# Substitutions in an antibody Fv against a cytochrome c oxidase subunit

Target, a eukaryotic cytochrome c oxidase subunit (residues unprefixed): CIFFIQLETAPADFRFPTTNQTRHCFTRYIEYHRCVAAKGEGAPECDKFARYYRALCPGEWIDRWNEQRENGTFPGPL

Starting Fv (heavy chain H: and light chain L:, each numbered sequentially): VH: EVQLQQSGTVLARPGASVKMSCKASGYTFTEEILHWVKQRPGQGLEWIGTIAAEDGFASYNQKFKGKAKLTAVTSASTAYMEVSSLTNEDSAVYYCTRTDGDYYITLEYWGQGTSVTVSS VL: DVLMTQTPLSLPVSLGDQASISCRSSQSFLYTKGDNYYEWYLQKPGQSPKLLIYKASVLASGVPDRFSGSGSGTDFTLKISRVEAEDLGVYYCFQHYYMATFGGGTKLEIK

The predicted pose of the binder on its target:
Amino acid sequence: CIFFIQLETAPADFRFPTTNQTRHCFTRYIEYHRCVAAKGEGAPECDKFARYYRALCPGEWIDRWNEQRENGTFPGPL
Amino acid sequence: EVQLQQSGTVLARPGASVKMSCKASGYTFTEEILHWVKQRPGQGLEWIGTIAAEDGFASYNQKFKGKAKLTAVTSASTAYMEVSSLTNEDSAVYYCTRTDGDYYITLEYWGQGTSVTVSS
Amino acid sequence: DVLMTQTPLSLPVSLGDQASISCRSSQSFLYTKGDNYYEWYLQKPGQSPKLLIYKASVLASGVPDRFSGSGSGTDFTLKISRVEAEDLGVYYCFQHYYMATFGGGTKLEIK
Repeated sequence: CIFFIQLETAPADFRFPTTNQTRHCFTRYIEYHRCVAAKGEGAPECDKFARYYRALCPGEWIDRWNEQRENGTFPGPL
Repeated sequence: EVQLQQSGTVLARPGASVKMSCKASGYTFTEEILHWVKQRPGQGLEWIGTIAAEDGFASYNQKFKGKAKLTAVTSASTAYMEVSSLTNEDSAVYYCTRTDGDYYITLEYWGQGTSVTVSS
Repeated sequence: DVLMTQTPLSLPVSLGDQASISCRSSQSFLYTKGDNYYEWYLQKPGQSPKLLIYKASVLASGVPDRFSGSGSGTDFTLKISRVEAEDLGVYYCFQHYYMATFGGGTKLEIK
């Protein structure tokens, strides 16, 4: 269930409660990238996680998180 | 052959609620995200919100918080939207739509729309 | 909220004309590494909207190549090189870089 995946860090400042969309979107983004780390890029079992975050997240957040991952500054457990 | 079949026309009175349905077929319902869009007569399109069928999580355009409620019943492959406290401003065609999973929020599949008319 | 302003509101054409429809966002899509979170839809009379263009410039499946899209930042354009009768209807731009919003629509109609 989604709240078991909730992380202590998020794209918004989690020290103050954010919208459910922010936490849900961030969780789905992390699920995808953890799946890829375990199964390899392009693994078909990761496709649904990709579909989820792409359909839920504003493009601004996706671009920011992708950049942070490239730079090693991503705030989540990846 | 993705299809989204929406429920029929609703005539309603001010102050009532309407619950409309969107039955999905041609894909695995729990693997995709549905969106809802409003179109008032002679006007443009307005994004209402989104629902993840897998866990029932919904998020809303701020204008529709408290007005619209999105739910899904996975065993029936059906999403629902309830619009409450109806006024003339709620008279519209309401579309359900699904993203193409390989592209960001691209609304590729659309239902035929549900027409809601609110009159006294 | 991001306001998407479409111009013109109505575009009367003769069949075979070129057509150009503009959409301007109230906020710039300041950072992208190659993706545009921007689409065009066509709604023909009595029908549901249909996706025409995604990522600002990529034609959706089955869309004829007389359609093209371009733009970045705040200014986006859809062009039709030779208008056919099946192209008539209302065109909507759509952005989802921020909270998703549609433009107000441009009606393409016969002179």

All structures and binding outcomes here are computed predictions, with no experimental measurements behind them.

## Round 1: H:I33V/H:F57Y

H:I33 in CDR-H1 rested against Y52 and A55, and H:F57 in CDR-H2 against the helical residues N20, Q21 and H24. Relative to the starting baseline, the pair made an equivalent predicted binder and was not kept.

Valine preserved the isoleucine's contacts. Tyrosine hydrogen-bonded to the backbone of N20 and Q21 and reached L56, but the cost of stripping water from its hydroxyl may have offset those bonds.

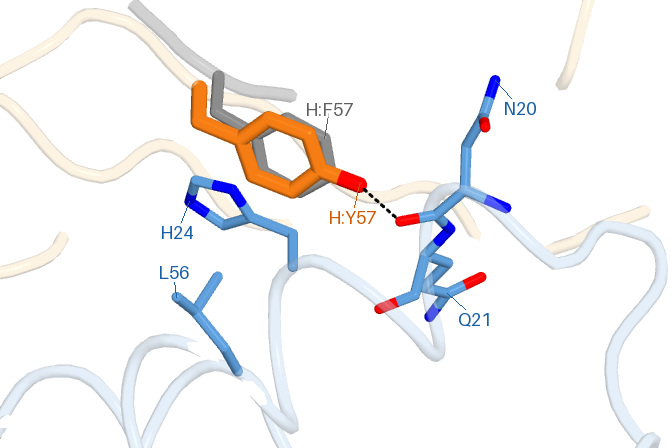
H:F57Y beside N20, Q21, H24 and L56, with the old side chain gray, the new one orange and target residues blue. Dashes in these pictures mark polar contacts in a single prediction; the text goes by what most predictions agree on, which may be fewer bonds.

## Round 2: H:G101D/H:D102Y/L:Y98K

In CDR-H3, H:G101 grazed R51 and R54, and H:D102 grazed R54. L:Y98 in CDR-L3 lay against E60. The variant was predicted to be an equally effective binder, and the baseline stood.

Neither new heavy-chain residue engaged the target steadily. The lysine formed a salt bridge with E60 but approached the positive R15, so attraction and repulsion may have cancelled.

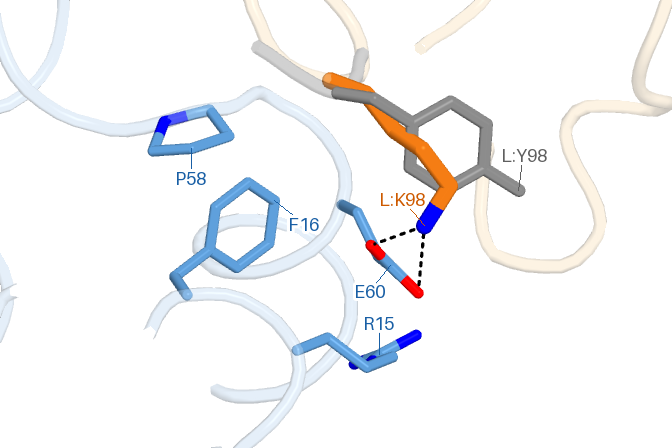
L:Y98K with R15, F16, P58 and E60.

## Round 3: H:D55N/L:Y31E

H:D55 in CDR-H2 made a salt bridge with R28 and a hydrogen bond to H24. L:Y31 in CDR-L1 covered D63 and E67. The substitutions were expected to weaken the complex greatly and were discarded.

No reliable binding geometry emerged. Asparagine lacks the charge that paired with R28, and glutamate would face an acidic patch, so either could have been responsible.

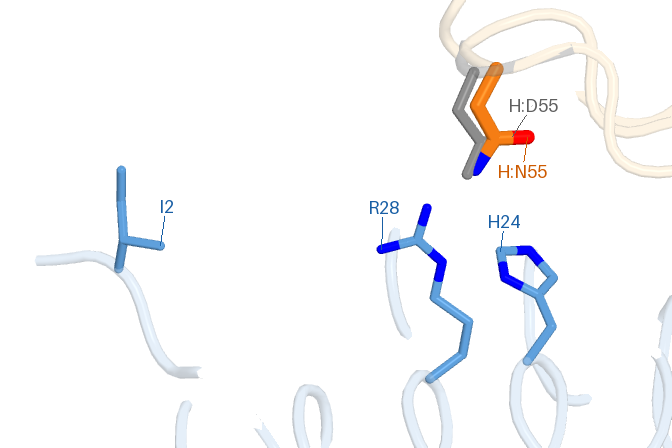
H:D55N with I2, H24 and R28.

## Round 4: H:S59T/H:Y104Q

H:S59 in CDR-H2 touched Q21, while H:Y104 in CDR-H3 leaned on R54 and I62. With the pair introduced, predicted binding held steady and the baseline remained.

Threonine still met Q21, whereas glutamine only brushed R54. The tyrosine's packing apparently contributed little, unless threonine made up the difference.

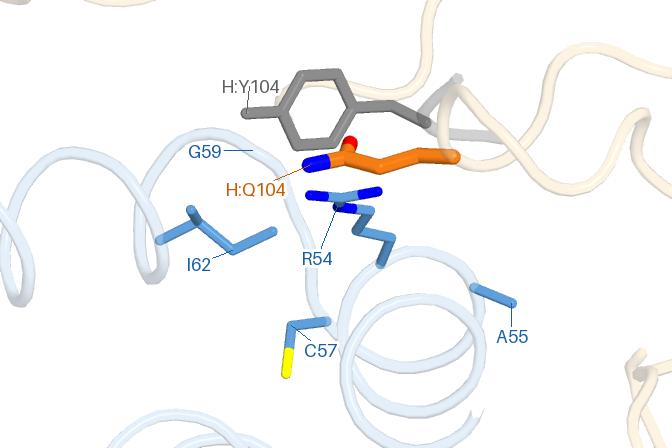
H:Y104Q near R54, A55, G59 and I62.

## Round 5: H:D55N/L:Y97Q

H:D55 paired with R28 and H24. L:Y97 in CDR-L3 lay over G59 and E60, hydrogen-bonding backbone to backbone with both. These substitutions made a far poorer predicted binder than the baseline and were dropped.

Again the complex could not be placed with confidence. Sharing H:D55N with round 3 suggested that the charge facing R28 mattered, although that substitution was never tested alone.

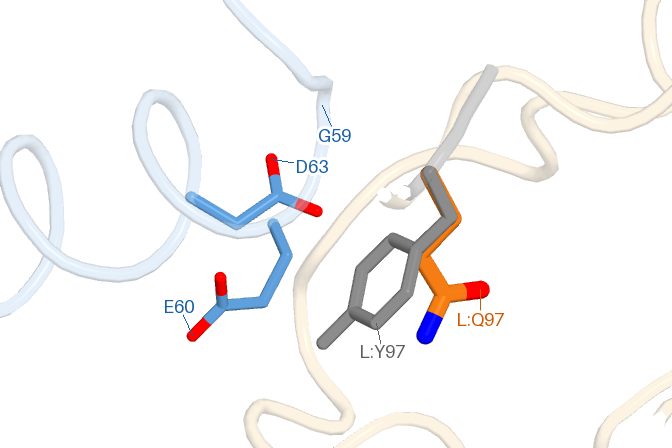
L:Y97Q with G59, E60 and D63.

## Round 6: H:E32Y/H:A52L

H:E32 in CDR-H1 formed a salt bridge with R51, and H:A52 in CDR-H2 had no lasting contact. The variant was a stronger predicted binder and became the baseline.

The new tyrosine lay against R51, and the leucine against Y52. H:E31 gained packing on K48 and H:S59 a hydrogen bond to Q21, while H:E54 lost its hydrogen bond to Y52. Covering more of this helix probably outweighed the lost polar contacts, particularly as H:E31 already offered R51 a negative charge.

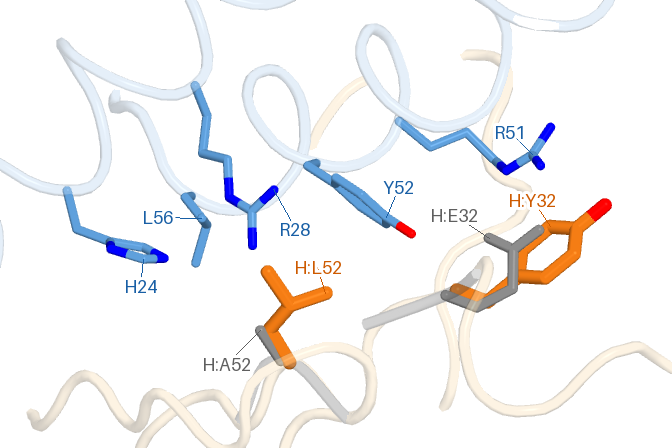
H:A52L/H:E32Y with H24, R28, R51, Y52 and L56.

## Round 7: H:E31S/H:S59V

H:E31 in CDR-H1 touched K48 and held R51 through a salt bridge and a backbone hydrogen bond. H:S59 hydrogen-bonded to Q21. The pair was expected to weaken the complex and was set aside.

Serine kept only the backbone bond, and valine touched Q21 without bonding to it. Losing an acid beside basic residues, losing the hydroxyl, or both could explain the decline.

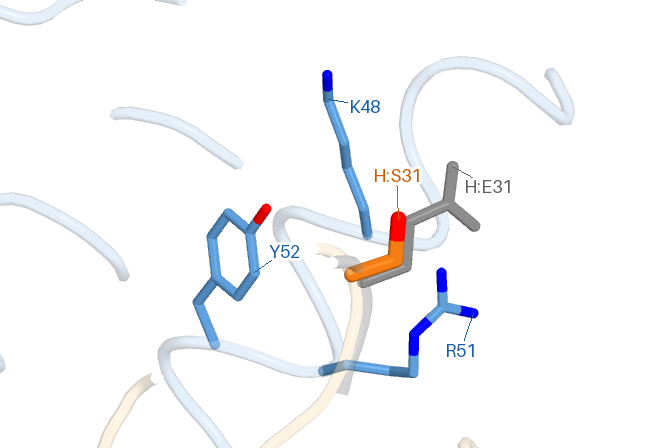
H:E31S with K48, R51 and Y52.

## Round 8: H:T30D/H:L52A

Both positions addressed Y52, H:T30 in CDR-H1 through a backbone hydrogen bond and H:L52 through packing. When the pair entered the baseline, predicted binding declined, so it was not retained.

Aspartate preserved the backbone bond, but alanine left Y52 and merely skimmed H24. L:Y31 also lost contact with D63. The result fitted a useful role for leucine, though a penalty from aspartate could not be excluded.

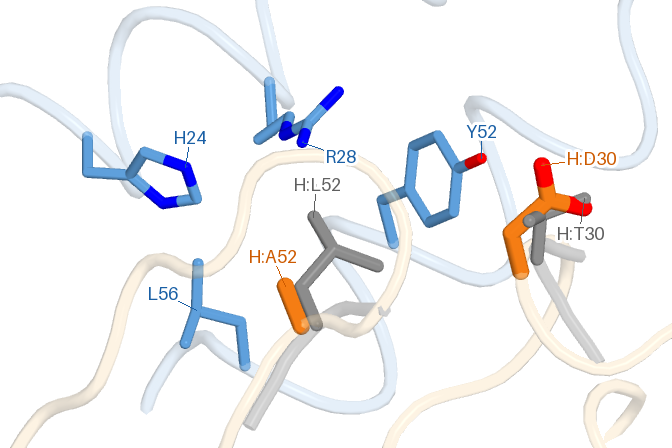
H:L52A/H:T30D with H24, R28, Y52 and L56.

## Round 9: L:Y37F/L:Y97L

L:Y37 in CDR-L1 touched G59 and D63 and hydrogen-bonded to the latter. L:Y97 covered G59 and E60 and bonded to their backbone. Compared with the baseline, the pair gave a poorer predicted binder and was rejected.

Phenylalanine, lacking the hydroxyl, lost D63. Leucine kept the packing but lost the bond to E60, and neighbouring L:H96 lost its backbone bond to G59. These side chains may therefore have helped position the main chain against the start of this helix.

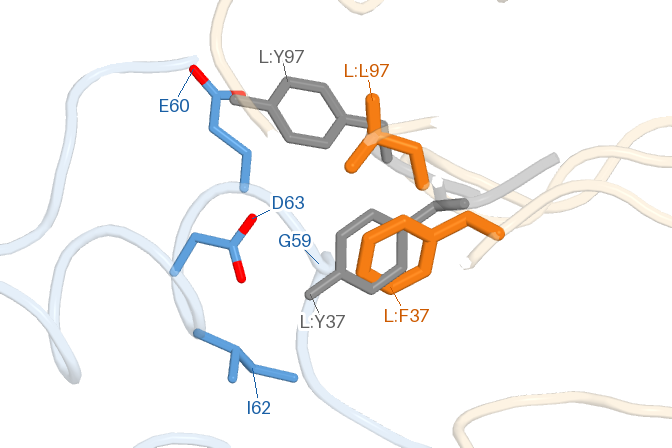
L:Y97L/L:Y37F with G59, E60, I62 and D63.

## Round 10: H:E31D/H:I33V/H:Y103T

H:E31 engaged K48 and R51, and H:I33 sat against R51, Y52 and A55. H:Y103 in CDR-H3 had no steady partner. This variant was predicted to bind more strongly and replaced the baseline.

Aspartate kept the K48 contact and the backbone bond to R51, but not the salt bridge. Valine retained Y52 and A55. Threonine gained packing and a backbone hydrogen bond at R54, while H:Y104 withdrew from R54 and I62. Shorter side chains may have allowed a better fit, but their contributions were not separated.

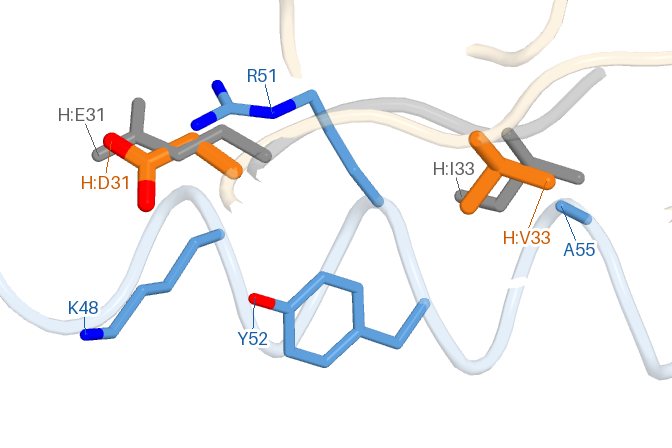
H:E31D/H:I33V with K48, R51, Y52 and A55.

## Round 11: H:D31E/H:F57L/H:S59R

H:D31 contacted K48 and R51, H:F57 covered N20, Q21 and H24, and H:S59 hydrogen-bonded to Q21. The substitutions were expected to loosen the complex, and the baseline stayed.

Glutamate lost K48, and leucine met only H24 and L56. Arginine reached the backbone of A55 and L56 but gave up the Q21 hydrogen bond. Hydrogen bonds from H:D55 to H24 and H:T103 to R54 also disappeared. As in round 7, the decline accompanied loss of the hydroxyl at H:59, suggesting that a small polar residue suited Q21.

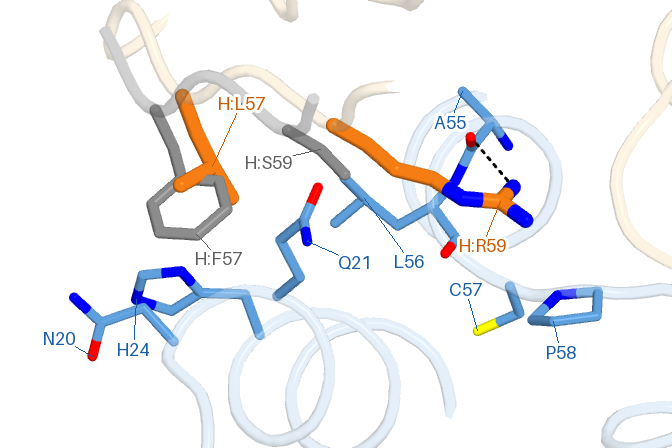
H:S59R/H:F57L with N20, Q21, H24, A55, L56 and P58.

## Round 12: H:V33P/L:T32S

H:V33 touched Y52 and A55, while L:T32 in CDR-L1 made no stable contact. With these substitutions, predicted binding improved, and both were carried forward.

Proline nestled against R51, Y52 and A55, and H:H35 gained contact with A55, although H:T103 lost its bond to R54. Serine remained off the target. Proline was thus the likelier contributor, perhaps by stiffening CDR-H1 in a shape that fitted the helix.

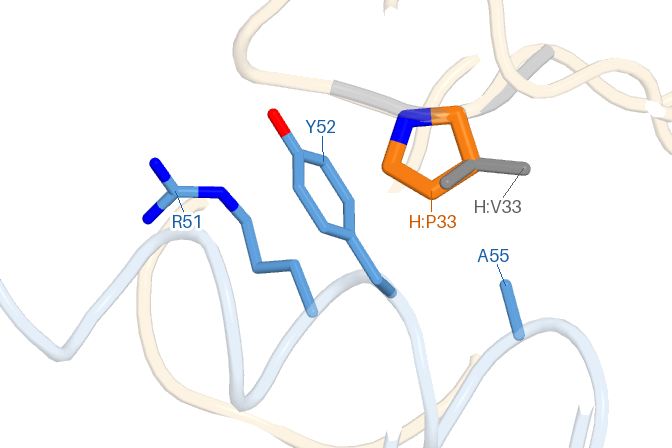
H:V33P with R51, Y52 and A55.

## Round 13: H:F57T/H:Y104Q

H:F57 lay across N20, Q21 and H24, and H:Y104 against R54. The pair made a predicted binder equivalent to the baseline and was not adopted.

Threonine touched H24 and L56, and glutamine scarcely reached R54. H:D55 lost its bond to H24, but H:T50 met A55 and H:T103 regained its bond to R54. Neither ring seemed essential, possibly because neighbouring residues compensated.

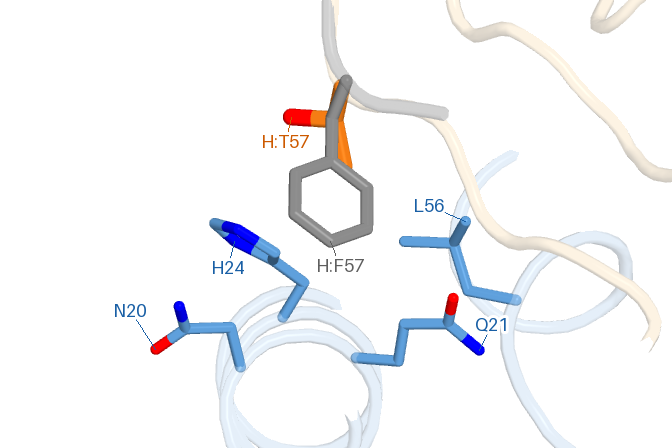
H:F57T with N20, Q21, H24 and L56.

## Round 14: H:G101D/L:Y31D

H:G101 made a backbone hydrogen bond to R51, and L:Y31 spanned D63, R64 and E67. The variant was computed to bind equally well, leaving the baseline in place.

H:D101 had no persistent contact. L:D31 sat beside the like-charged D63, which L:Y37 released. New hydrogen bonds from L:S32 to D63 and H:K65 to T18 may have compensated. Tolerance of an acid here further implicated H:D55N in round 3.

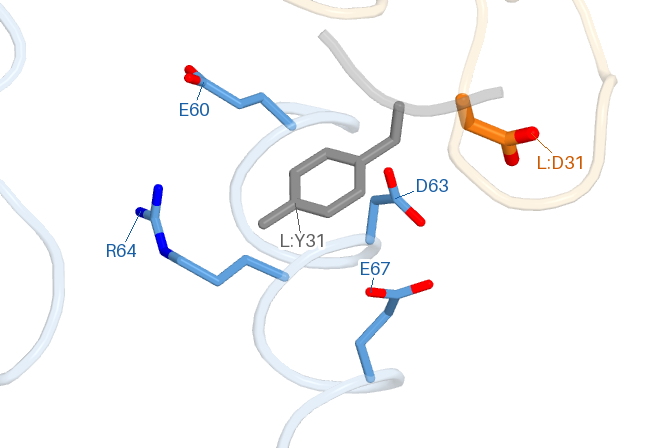
L:Y31D with E60, D63, R64 and E67.

## Round 15: H:D31E/H:Y32W/H:D102A

H:D31 contacted K48 and R51, H:Y32 lay on R51, and H:D102 sat near the similarly charged D47. The substitutions were expected to leave the complex about as strong and were not kept.

Glutamate restored the R51 salt bridge, tryptophan maintained the packing, and alanine removed the like-charge pairing while making a backbone bond to R54. These favorable-looking contacts did not explain the flat result.

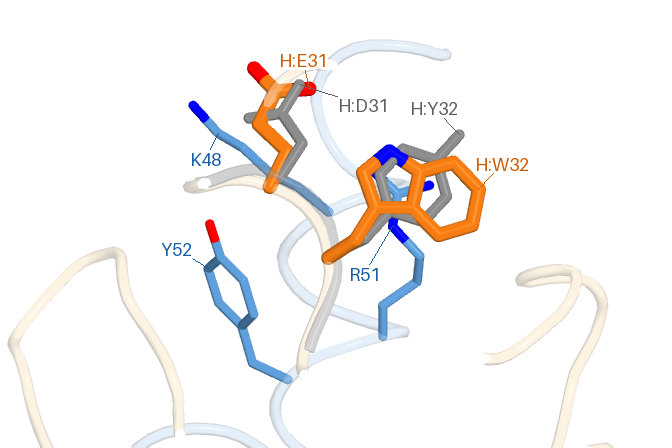
H:D31E/H:Y32W with K48, R51 and Y52.

## Round 16: H:D102T/L:Y98A

H:D102 lay close to D47, and L:Y98 rested on E60. On introducing the pair, modelled binding held steady, as did the baseline.

Threonine only grazed R51 and alanine P58, while L:K33 gained a salt bridge with E70. Together with round 2, this suggested that both positions were permissive.

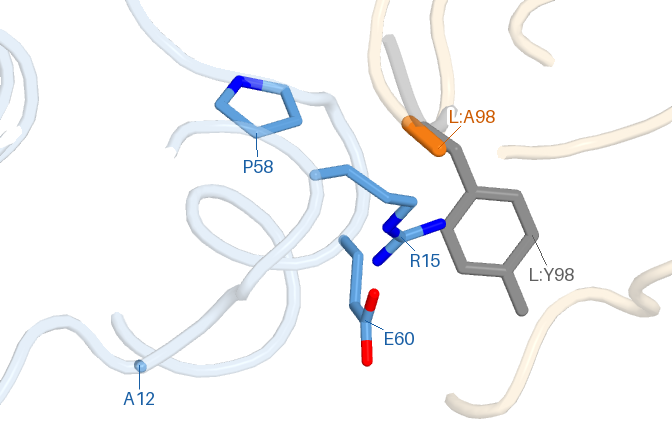
L:Y98A with A12, R15, P58 and E60.

## Round 17: H:A53T/H:T106A/L:Y98S

Neither H:A53 in CDR-H2 nor H:T106 in CDR-H3 touched the target consistently, and L:Y98 contacted E60. The set made a poorer predicted binder than the baseline and was discarded.

H:T53 hydrogen-bonded to Y52 and L:S98 to R15, while H:A106 stayed clear. However, H:E54 exchanged its R28 salt bridge for one with K48, H:D31 lost K48, and H:I105 lost A55. Since alanine had been tolerated at L:98, the heavy-chain substitutions may have done the harm by shifting their loops.

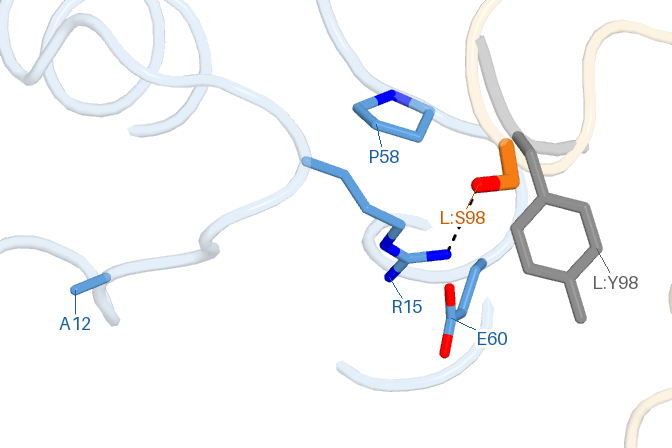
L:Y98S with A12, R15, P58 and E60.

## Round 18: L:K33Y/L:H96R/L:Y97F

L:K33 in CDR-L1 brushed D63. In CDR-L3, L:H96 bonded backbone to backbone with G59, and L:Y97 with G59 and E60. The variant was an equally effective predicted binder and did not displace the baseline.

Arginine and phenylalanine preserved those bonds, suggesting that L:97 needed its ring more than its hydroxyl. The new tyrosine reached N66, E67 and E70, but L:Y31 lost R64 and E67, probably an even exchange.

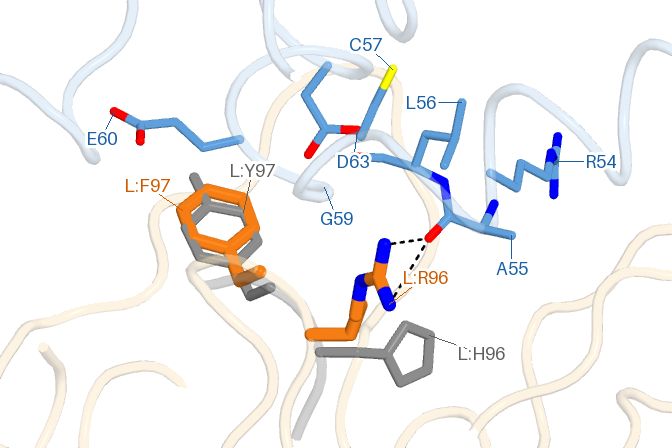
L:Y97F/L:H96R with R54, A55, G59, E60 and D63.

## The resulting design

The best design came from round 12 and carried H:E31D/H:E32Y/H:I33P/H:A52L/H:Y103T/L:T32S. It was predicted to bind far better than the starting Fv, with a confidently modelled interface.

Final sequence: VH: EVQLQQSGTVLARPGASVKMSCKASGYTFTDYPLHWVKQRPGQGLEWIGTILAEDGFASYNQKFKGKAKLTAVTSASTAYMEVSSLTNEDSAVYYCTRTDGDTYITLEYWGQGTSVTVSS VL: DVLMTQTPLSLPVSLGDQASISCRSSQSFLYSKGDNYYEWYLQKPGQSPKLLIYKASVLASGVPDRFSGSGSGTDFTLKISRVEAEDLGVYYCFQHYYMATFGGGTKLEIK

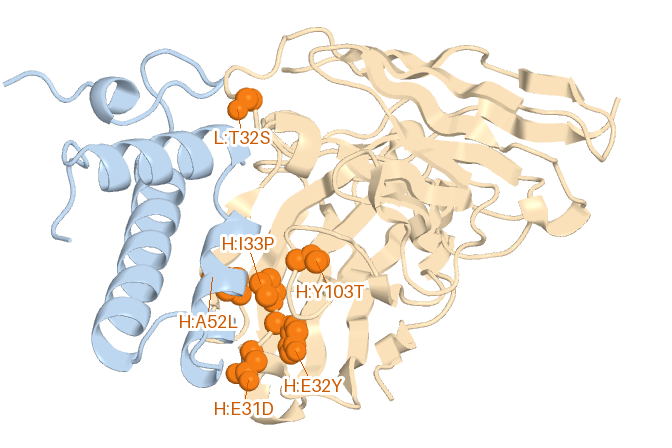
The whole final complex, with the target pale blue, the binder pale orange and side chains that differ from the start as orange spheres.

## What the target wants from a binder

The predictions favored close packing on R51, Y52 and A55, supplied by an aromatic residue at H:32, proline at H:33 and leucine at H:52. Around this core they favored an acid at H:31 near K48 and R51, acids at H:54 and H:55 facing R28, and a small hydroxyl-bearing residue at H:59 for Q21. In the light chain, they favored an aromatic ring at L:97, backbone bonds to G59 and E60, and tyrosine at L:37 for D63. H:57, H:102, H:104 and L:98 accepted varied side chains.

Because substitutions were always combined, these assignments remain inferences. The predictions argued most strongly against neutralizing H:D55, and also against shrinking H:L52, removing the H:59 hydroxyl or disturbing the backbone pairing at G59. Extra hydrogen bonds and salt bridges often brought no predicted gain, especially when established contacts were displaced.